User: The target is a DNA helicase DnaB-like N-terminal domain-containing protein from an Acidobacteriota bacterium.

Target sequence: MDEAERHLSTAEMERSLLAALCASALDPQTHAEILERLAVHTYANPDHKVIFGALLKMPRASAQHIRETLSARLTLLGFPDIDVEPIFELAPPSPERIRTLLHQLSR

Starting antibody Fv, numbered sequentially along each chain: VH: EVQLVESGGGLVQPGGSLRLSCAASGFTLSDAVNSWVRQAPGKGLEWVATINPKGGTTYYLDSVKGRFTISRDSSKNTLYLQMNSLRAEDTAVYYCAPRYGGYGTYWGQGTLVTVSS VL: DIQMTQSPSSLSASVGDRVTITCKASQNIDLSFAWYQQKPGKAPKTLIYLIDDLDTGVPSRFSGSGSGTDFTLTISSLQPEDFATYFCLQHFNGKWTFGQGTKVEIK

The two are predicted to dock like this:
Amino acid sequence: MDEAERHLSTAEMERSLLAALCASALDPQTHAEILERLAVHTYANPDHKVIFGALLKMPRASAQHIRETLSARLTLLGFPDIDVEPIFELAPPSPERIRTLLHQLSR
Amino acid sequence: EVQLVESGGGLVQPGGSLRLSCAASGFTLSDAVNSWVRQAPGKGLEWVATINPKGGTTYYLDSVKGRFTISRDSSKNTLYLQMNSLRAEDTAVYYCAPRYGGYGTYWGQGTLVTVSS
Amino acid sequence: DIQMTQSPSSLSASVGDRVTITCKASQNIDLSFAWYQQKPGKAPKTLIYLIDDLDTGVPSRFSGSGSGTDFTLTISSLQPEDFATYFCLQHFNGKWTFGQGTKVEIK
């Protein structure tokens, strides 16, 4: 059990769930649960709110397509300065970790 | 703490030139979206120009395009507006108005430009 | 270019009144929308960014709402310090447009 993951800040939890949305092989039910939670979430990091909004307009795009196009989409939205690399540098969380993060954000 | 200090305003005759500066501290200008916004006496806010981070793509209000040039100097953390061929309708307080990421706009105190014979 | 139609251009209100101000964009601008307050002789101050996020130090009586093209600023109970001019901004895709402003005056 990784102690650092159990003590993540809200912004770190947001980042981890966004990384999950950007990864391949996420089952449709888990994907929908992340979308539902993040849609009603009050963001600690406003960059994450913007990134989520862009990902909503890229339904089930491949991880490669997201990596290649997300920054350009943020530029079109008026956020050319948002850095997406922190999302892509993070190893996507396991399904078990995702469920833990979703419960922590709901509190 | 973010601080923005505009300078370079003054009285100038029509057809003249001025260069406005905005010295920033508390964030890195080259990483932000940087804009100039003006306000004529008794009027609303009017966007003038933007320079984006990285490649530095620029956008201009149609009425200033070709006369004004927005630029920055990363080593001085300073935003510029070069204003040429000034006209009476350019008379305004000019604000430096950067935006950083998803956060809102920061505002300087403004510098007055008066274009009058 | 994106047009921003702000209404009303002015209003008179009493302390304690609920005040609403609207802006309409000529096209969908996603999250690229903000509200500003300006008092005479002062620089504008950010109230709300990303449609509904209050800036640091902004009282909770201010709220933003809307989506896409229609946006509303609400002051739930007007205070003496709220008599000012309010502007909306769109910043979608590099070119900014302000609404023409709403002057809120004491009745």

Expert: Every structure and outcome here is a computed prediction, with nothing measured in a lab.

User: Which way does binding move with phenylalanine in place of heavy-chain Val33?

Expert: Sharply downward, as predicted. Val33, in CDR-H1, rests against Pro80 in a target loop. Phenylalanine keeps that contact and reaches target Gly78, but heavy-chain Asn52 loses its own contact with Pro80. The ring may be too bulky for this spot.

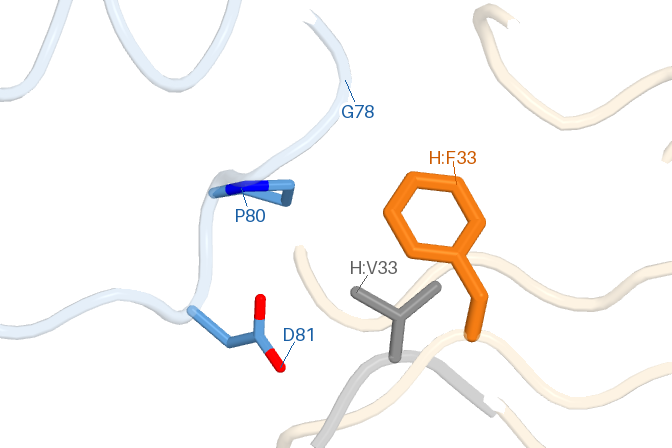
Phenylalanine in place of heavy-chain Val33 near target Gly78, Pro80 and Asp81, with the old side chain gray, the new one orange and target residues blue. Each close-up shows one of several predicted models, with close polar atoms joined by dashes; the text goes by what most predictions agree on, which may be fewer bonds.

User: Does phenylalanine in place of light-chain Leu31 make a better or a worse binder?

Expert: Neither; predicted binding stays comparable. This CDR-L1 position trades target Lys49 for Val50, Gly53, Leu77 and Phe79, and light-chain Phe92 picks up target Leu76. Meanwhile, light-chain Leu50 loses its contact with Pro46 and its backbone hydrogen bond to Lys49. Gains and losses seem to cancel, and the starting design remains the baseline.

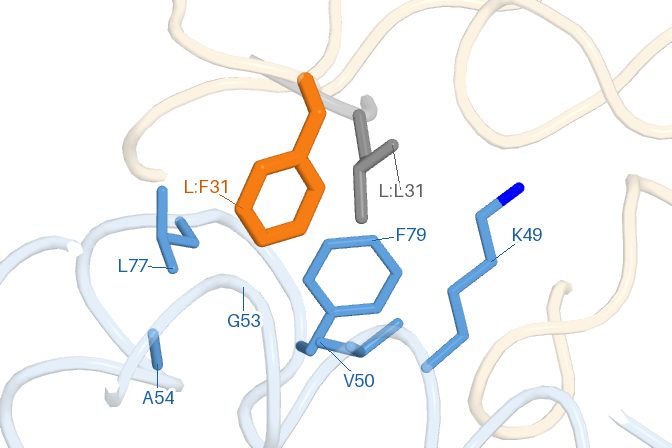
Phenylalanine in place of light-chain Leu31, with target Lys49, Val50, Gly53, Leu77 and Phe79.

User: Is the variant with aspartate in place of light-chain Leu31 worse than the baseline?

Expert: Yes, it is predicted to bind far worse. Leucine lies against target Lys49, whereas aspartate makes no lasting contact, despite the lysine's opposite charge. The position appears to need a hydrophobic side chain.

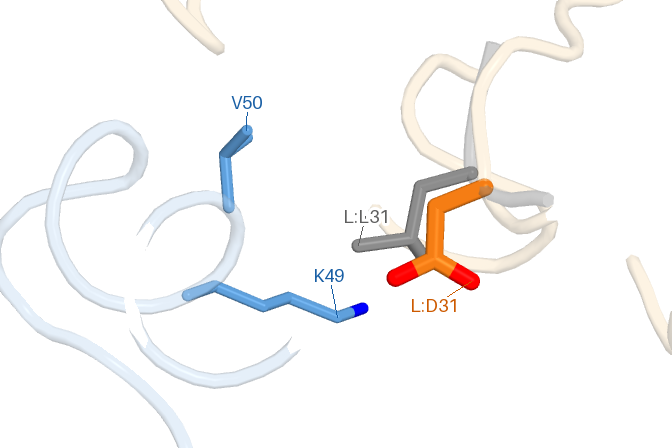
Aspartate in place of light-chain Leu31, near target Lys49 and Val50.

User: What is the expected effect of arginine in place of heavy-chain Asn52, together with threonine in place of heavy-chain Arg99?

Expert: Binding is expected to diminish greatly. In the baseline, Asn52 in CDR-H2 touches target Pro80, and Arg99 in CDR-H3 hydrogen-bonds to the backbone of target Gly78. The variant cannot be placed reliably on the target, so its contacts are unknown and neither substitution can be blamed alone.

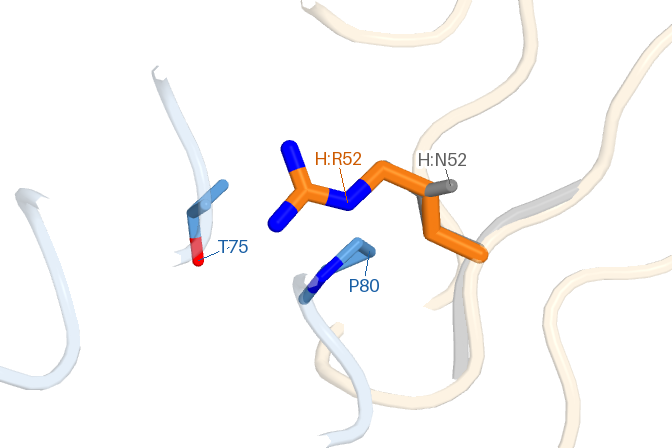
Arginine in place of heavy-chain Asn52 near target Thr75 and Pro80, with the variant overlaid on the baseline's pose.

User: Which binds more tightly, the baseline or the variant with tyrosine in place of light-chain Asp52?

Expert: The baseline, by a wide predicted margin. Asp52, in CDR-L2, forms a salt bridge with target Lys49, which tyrosine only grazes. Light-chain Leu50 also loses its backbone hydrogen bond to that lysine. The negative charge probably helps hold this loop against the target helix.

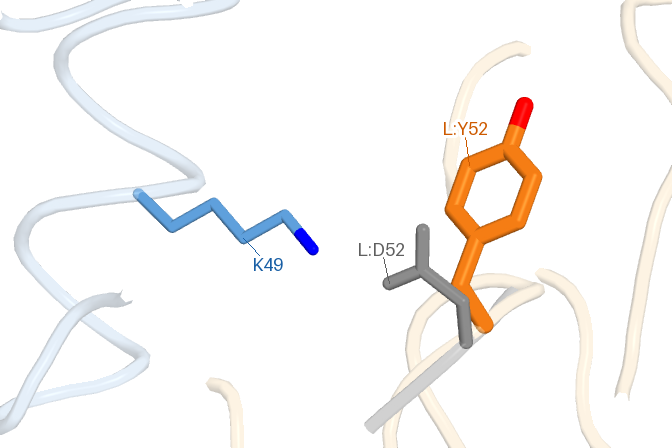
Tyrosine in place of light-chain Asp52, beside target Lys49.

User: Which way does binding move with glycine in place of light-chain Asn93?

Expert: Upward in the prediction, so this becomes the baseline. Asn93, in CDR-L3, only brushes target Thr75 through Gly78, where a helix ends. Glycine forms a backbone-to-backbone hydrogen bond with Leu76, perhaps because dropping the side chain lets the loop settle into position.

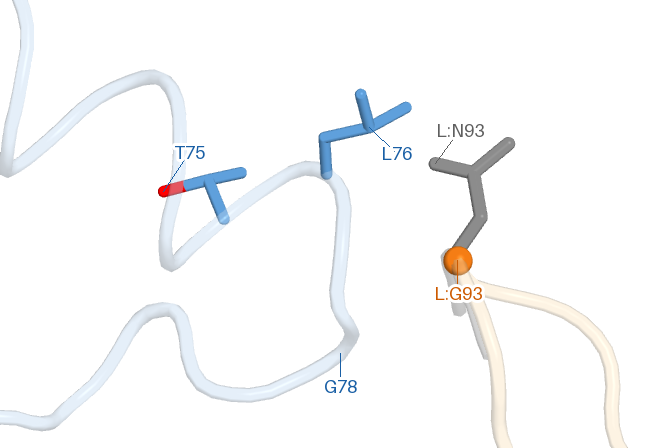
Glycine in place of light-chain Asn93, with target Thr75, Leu76 and Gly78.

User: Does leucine in place of both heavy-chain Val33 and light-chain Gly93 make a better or a worse binder?

Expert: A far worse one, by prediction. Leu33 still meets target Pro80, while Leu93 keeps the backbone bond to target Leu76 and adds packing against it. These contacts don't explain the drop. Crowding at heavy-chain 33 would fit the phenylalanine result, but either substitution could be responsible.

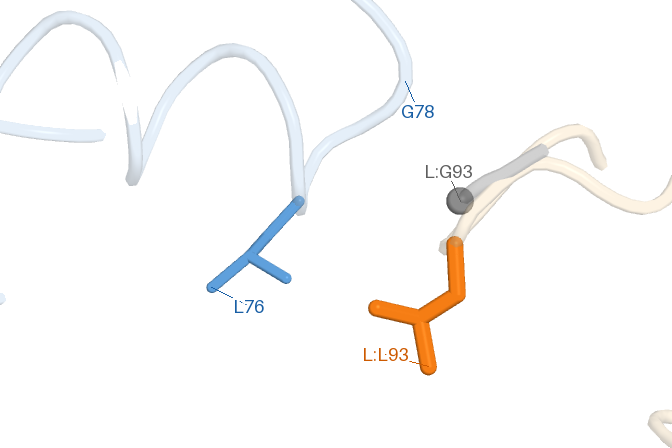
Leucine in place of light-chain Gly93, near target Leu76 and Gly78.

User: Is the variant with serine in place of heavy-chain Asp31 worse than the baseline?

Expert: No, its predicted binding is about equivalent. Both residues make only glancing contact with target Asp81 from CDR-H1, so removing the like charge seems to matter little. Asp31 stays.

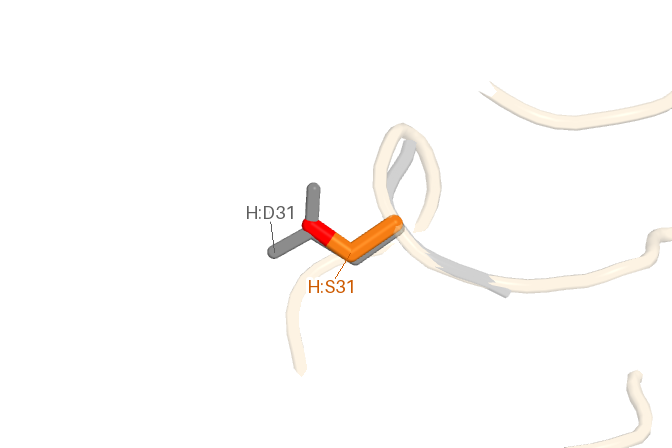
Serine in place of heavy-chain Asp31, with no target residue near enough to be drawn.

User: What is the expected effect of glutamate in place of light-chain Asp55, plus tyrosine in place of light-chain Phe92?

Expert: Essentially no effect is expected, and neither is kept. Position 55, in CDR-L2, has no stable target contact with either acid. In CDR-L3, tyrosine leans on target Leu77 as phenylalanine does, so the added hydroxyl appears tolerated.

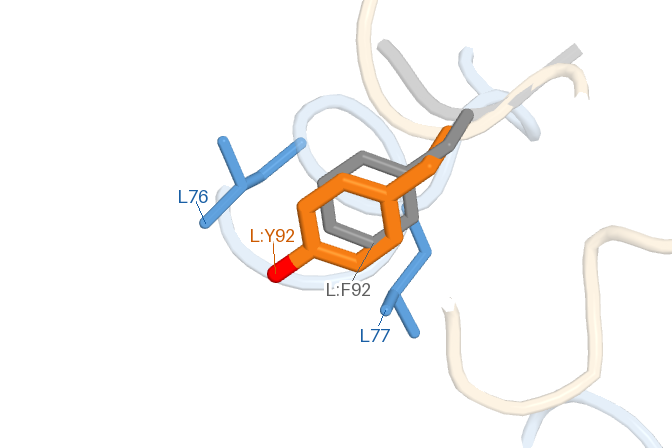
Tyrosine in place of light-chain Phe92, beside target Leu76 and Leu77.

User: Which binds more tightly, the baseline or the variant with asparagine in place of heavy-chain Tyr103?

Expert: The baseline is predicted to. Tyr103, in CDR-H3, packs against target Pro46, which asparagine scarcely reaches. Aromatic rings pair well with proline, and a small polar side chain likely cannot supply that surface.

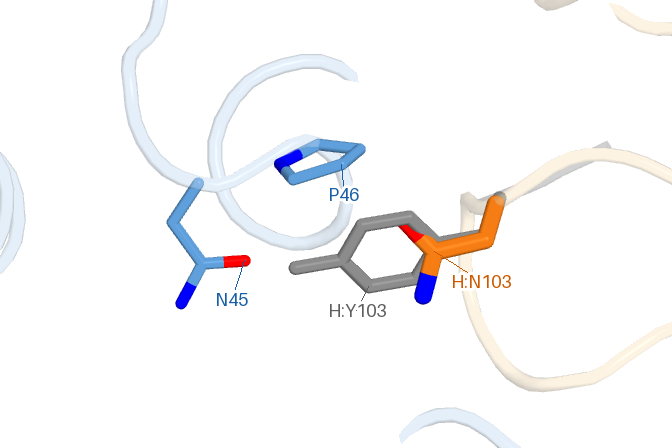
Asparagine in place of heavy-chain Tyr103, near target Asn45 and Pro46.

User: Which way does binding move with lysine in place of heavy-chain Gly101?

Expert: Predicted binding rises, and this variant becomes the baseline. Glycine, in CDR-H3, offers only a backbone hydrogen bond to target Asp81. Lysine keeps it and lies against Asp47, Asp81 and Ile82. Its long side chain probably fills unused space, and its charge may suit the aspartates, although no salt bridge is modelled.

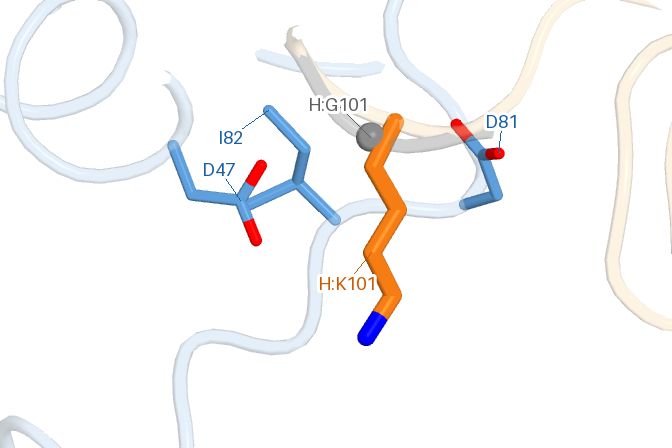
Lysine in place of heavy-chain Gly101, with target Asp47, Asp81 and Ile82.

User: Does alanine in place of heavy-chain Gly102, with isoleucine in place of heavy-chain Thr105, make a better or a worse binder?

Expert: A better one in the model, and both substitutions enter the baseline. Alanine retains glycine's backbone hydrogen bond to target Asp47 and adds packing against Pro46 and Asp47. Position 105, also in CDR-H3, has no persistent target contact before or after. Alanine's methyl group is a plausible cause, but no variant separates the two.

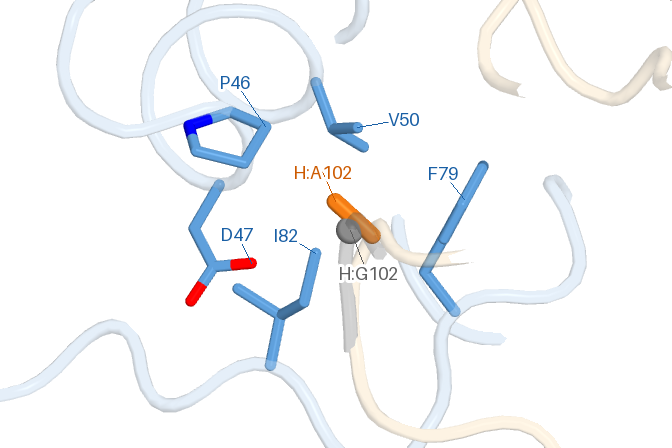
Alanine in place of heavy-chain Gly102, with target Pro46, Asp47, Val50, Phe79 and Ile82.

User: Is the variant with tryptophan in place of light-chain Leu50 worse than the baseline?

Expert: Yes, much worse in predicted binding. Leu50, in CDR-L2, nestles against target Pro46, Lys49, Val50 and Phe79, and its backbone hydrogen-bonds to Lys49. Tryptophan keeps Val50 and Phe79 and reaches Gly53, but gives up the rest, and light-chain Leu31 also leaves Lys49. New contacts elsewhere, including a hydrogen bond from light-chain His91 to the target Leu77 backbone, do not compensate. The large ring probably disturbs a snug fit.

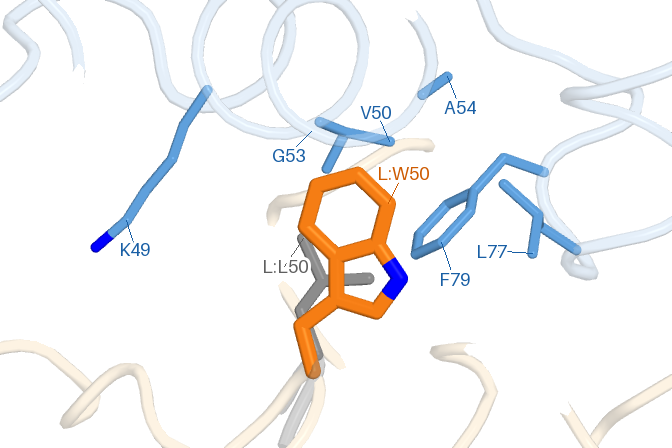
Tryptophan in place of light-chain Leu50 near target Lys49, Val50, Gly53 and Phe79, with the baseline overlaid on the variant's pose.

User: What is the expected effect of isoleucine in place of light-chain Leu31?

Expert: Little or no change in binding is expected, so leucine stays. Isoleucine maintains the contact with target Lys49 and adds Phe79. Together with phenylalanine and aspartate, this suggests that hydrophobic character matters more here than exact shape.

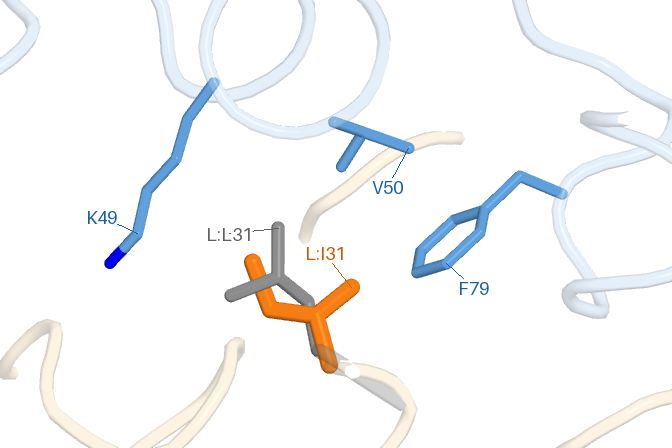
Isoleucine in place of light-chain Leu31, with target Lys49, Val50 and Phe79.

User: Which binds more tightly, the baseline or the variant with valine in place of light-chain Ser32?

Expert: The baseline, and the predicted gap is large. Ser32, in CDR-L1, touches target Phe79 and hydrogen-bonds to the backbone of Leu77. Valine keeps the Phe79 contact but has no hydroxyl for the bond. Light-chain Asp30 also loses Leu77, though light-chain Leu31 gains target Val50. The serine's bond likely anchors this loop.

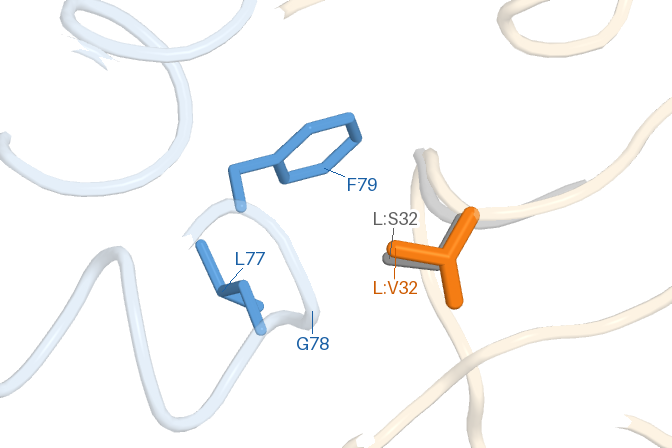
Valine in place of light-chain Ser32, with target Leu77, Gly78 and Phe79.

User: Which way does binding move with aspartate in place of heavy-chain Tyr103?

Expert: Downward, according to the prediction. Like asparagine, aspartate hardly touches target Pro46, and a new contact between light-chain Leu31 and target Val50 does not make up for it. Since neutral and charged replacements both fall short, the missing ring is the likelier cause.

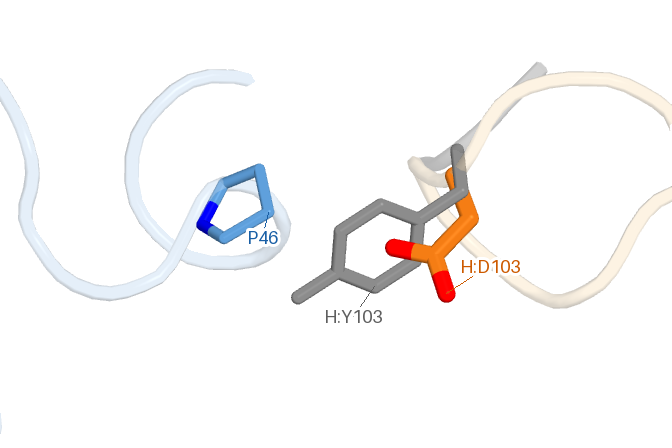
Aspartate in place of heavy-chain Tyr103, beside target Pro46.

User: Which design is best overall?

Expert: The one carrying light-chain Gly93 and heavy-chain Lys101, Ala102 and Ile105. It is predicted to bind far better than the start, with a confidently modelled interface.

Final sequence: VH: EVQLVESGGGLVQPGGSLRLSCAASGFTLSDAVNSWVRQAPGKGLEWVATINPKGGTTYYLDSVKGRFTISRDSSKNTLYLQMNSLRAEDTAVYYCAPRYKAYGIYWGQGTLVTVSS VL: DIQMTQSPSSLSASVGDRVTITCKASQNIDLSFAWYQQKPGKAPKTLIYLIDDLDTGVPSRFSGSGSGTDFTLTISSLQPEDFATYFCLQHFGGKWTFGQGTKVEIK

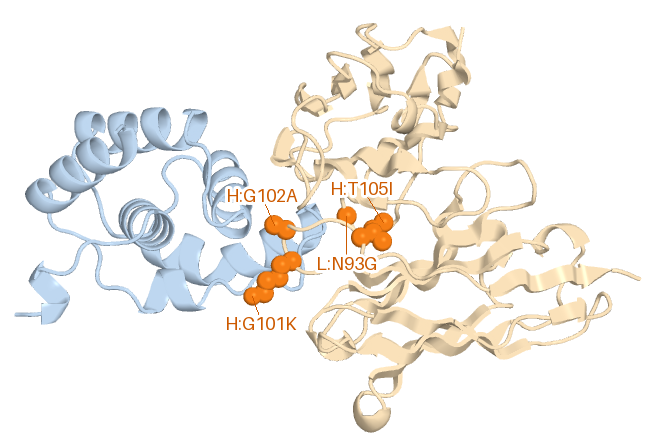
The final complex, with the target pale blue, the binder pale orange and the side chains that differ from the start as orange spheres.

User: What does this target want from a binder?

Expert: Along the target helix bearing Pro46 and Lys49, the predictions favor leucine at light-chain 50, a hydrophobic residue at light-chain 31, a negative charge at light-chain 52 and tyrosine's ring at heavy-chain 103. Light-chain Asp53 and Asp30 also form salt bridges, with Lys49 and Lys57 respectively, though neither is varied here.

From target Leu76 to Ile82, they favor hydrogen bonds to the backbone, made by light-chain Ser32 and Gly93 and heavy-chain Arg99 and Lys101, along with a compact valine at heavy-chain 33 and an aromatic ring at light-chain 92. Lysine at heavy-chain 101 adds packing while preserving its backbone bond, as does alanine at 102, whose predicted benefit is seen only alongside Ile105.

They disfavor bulky rings at heavy-chain 33 and light-chain 50, aspartate at light-chain 31, small polar residues at heavy-chain 103, and giving up the light-chain Ser32 hydroxyl or Asp52 charge.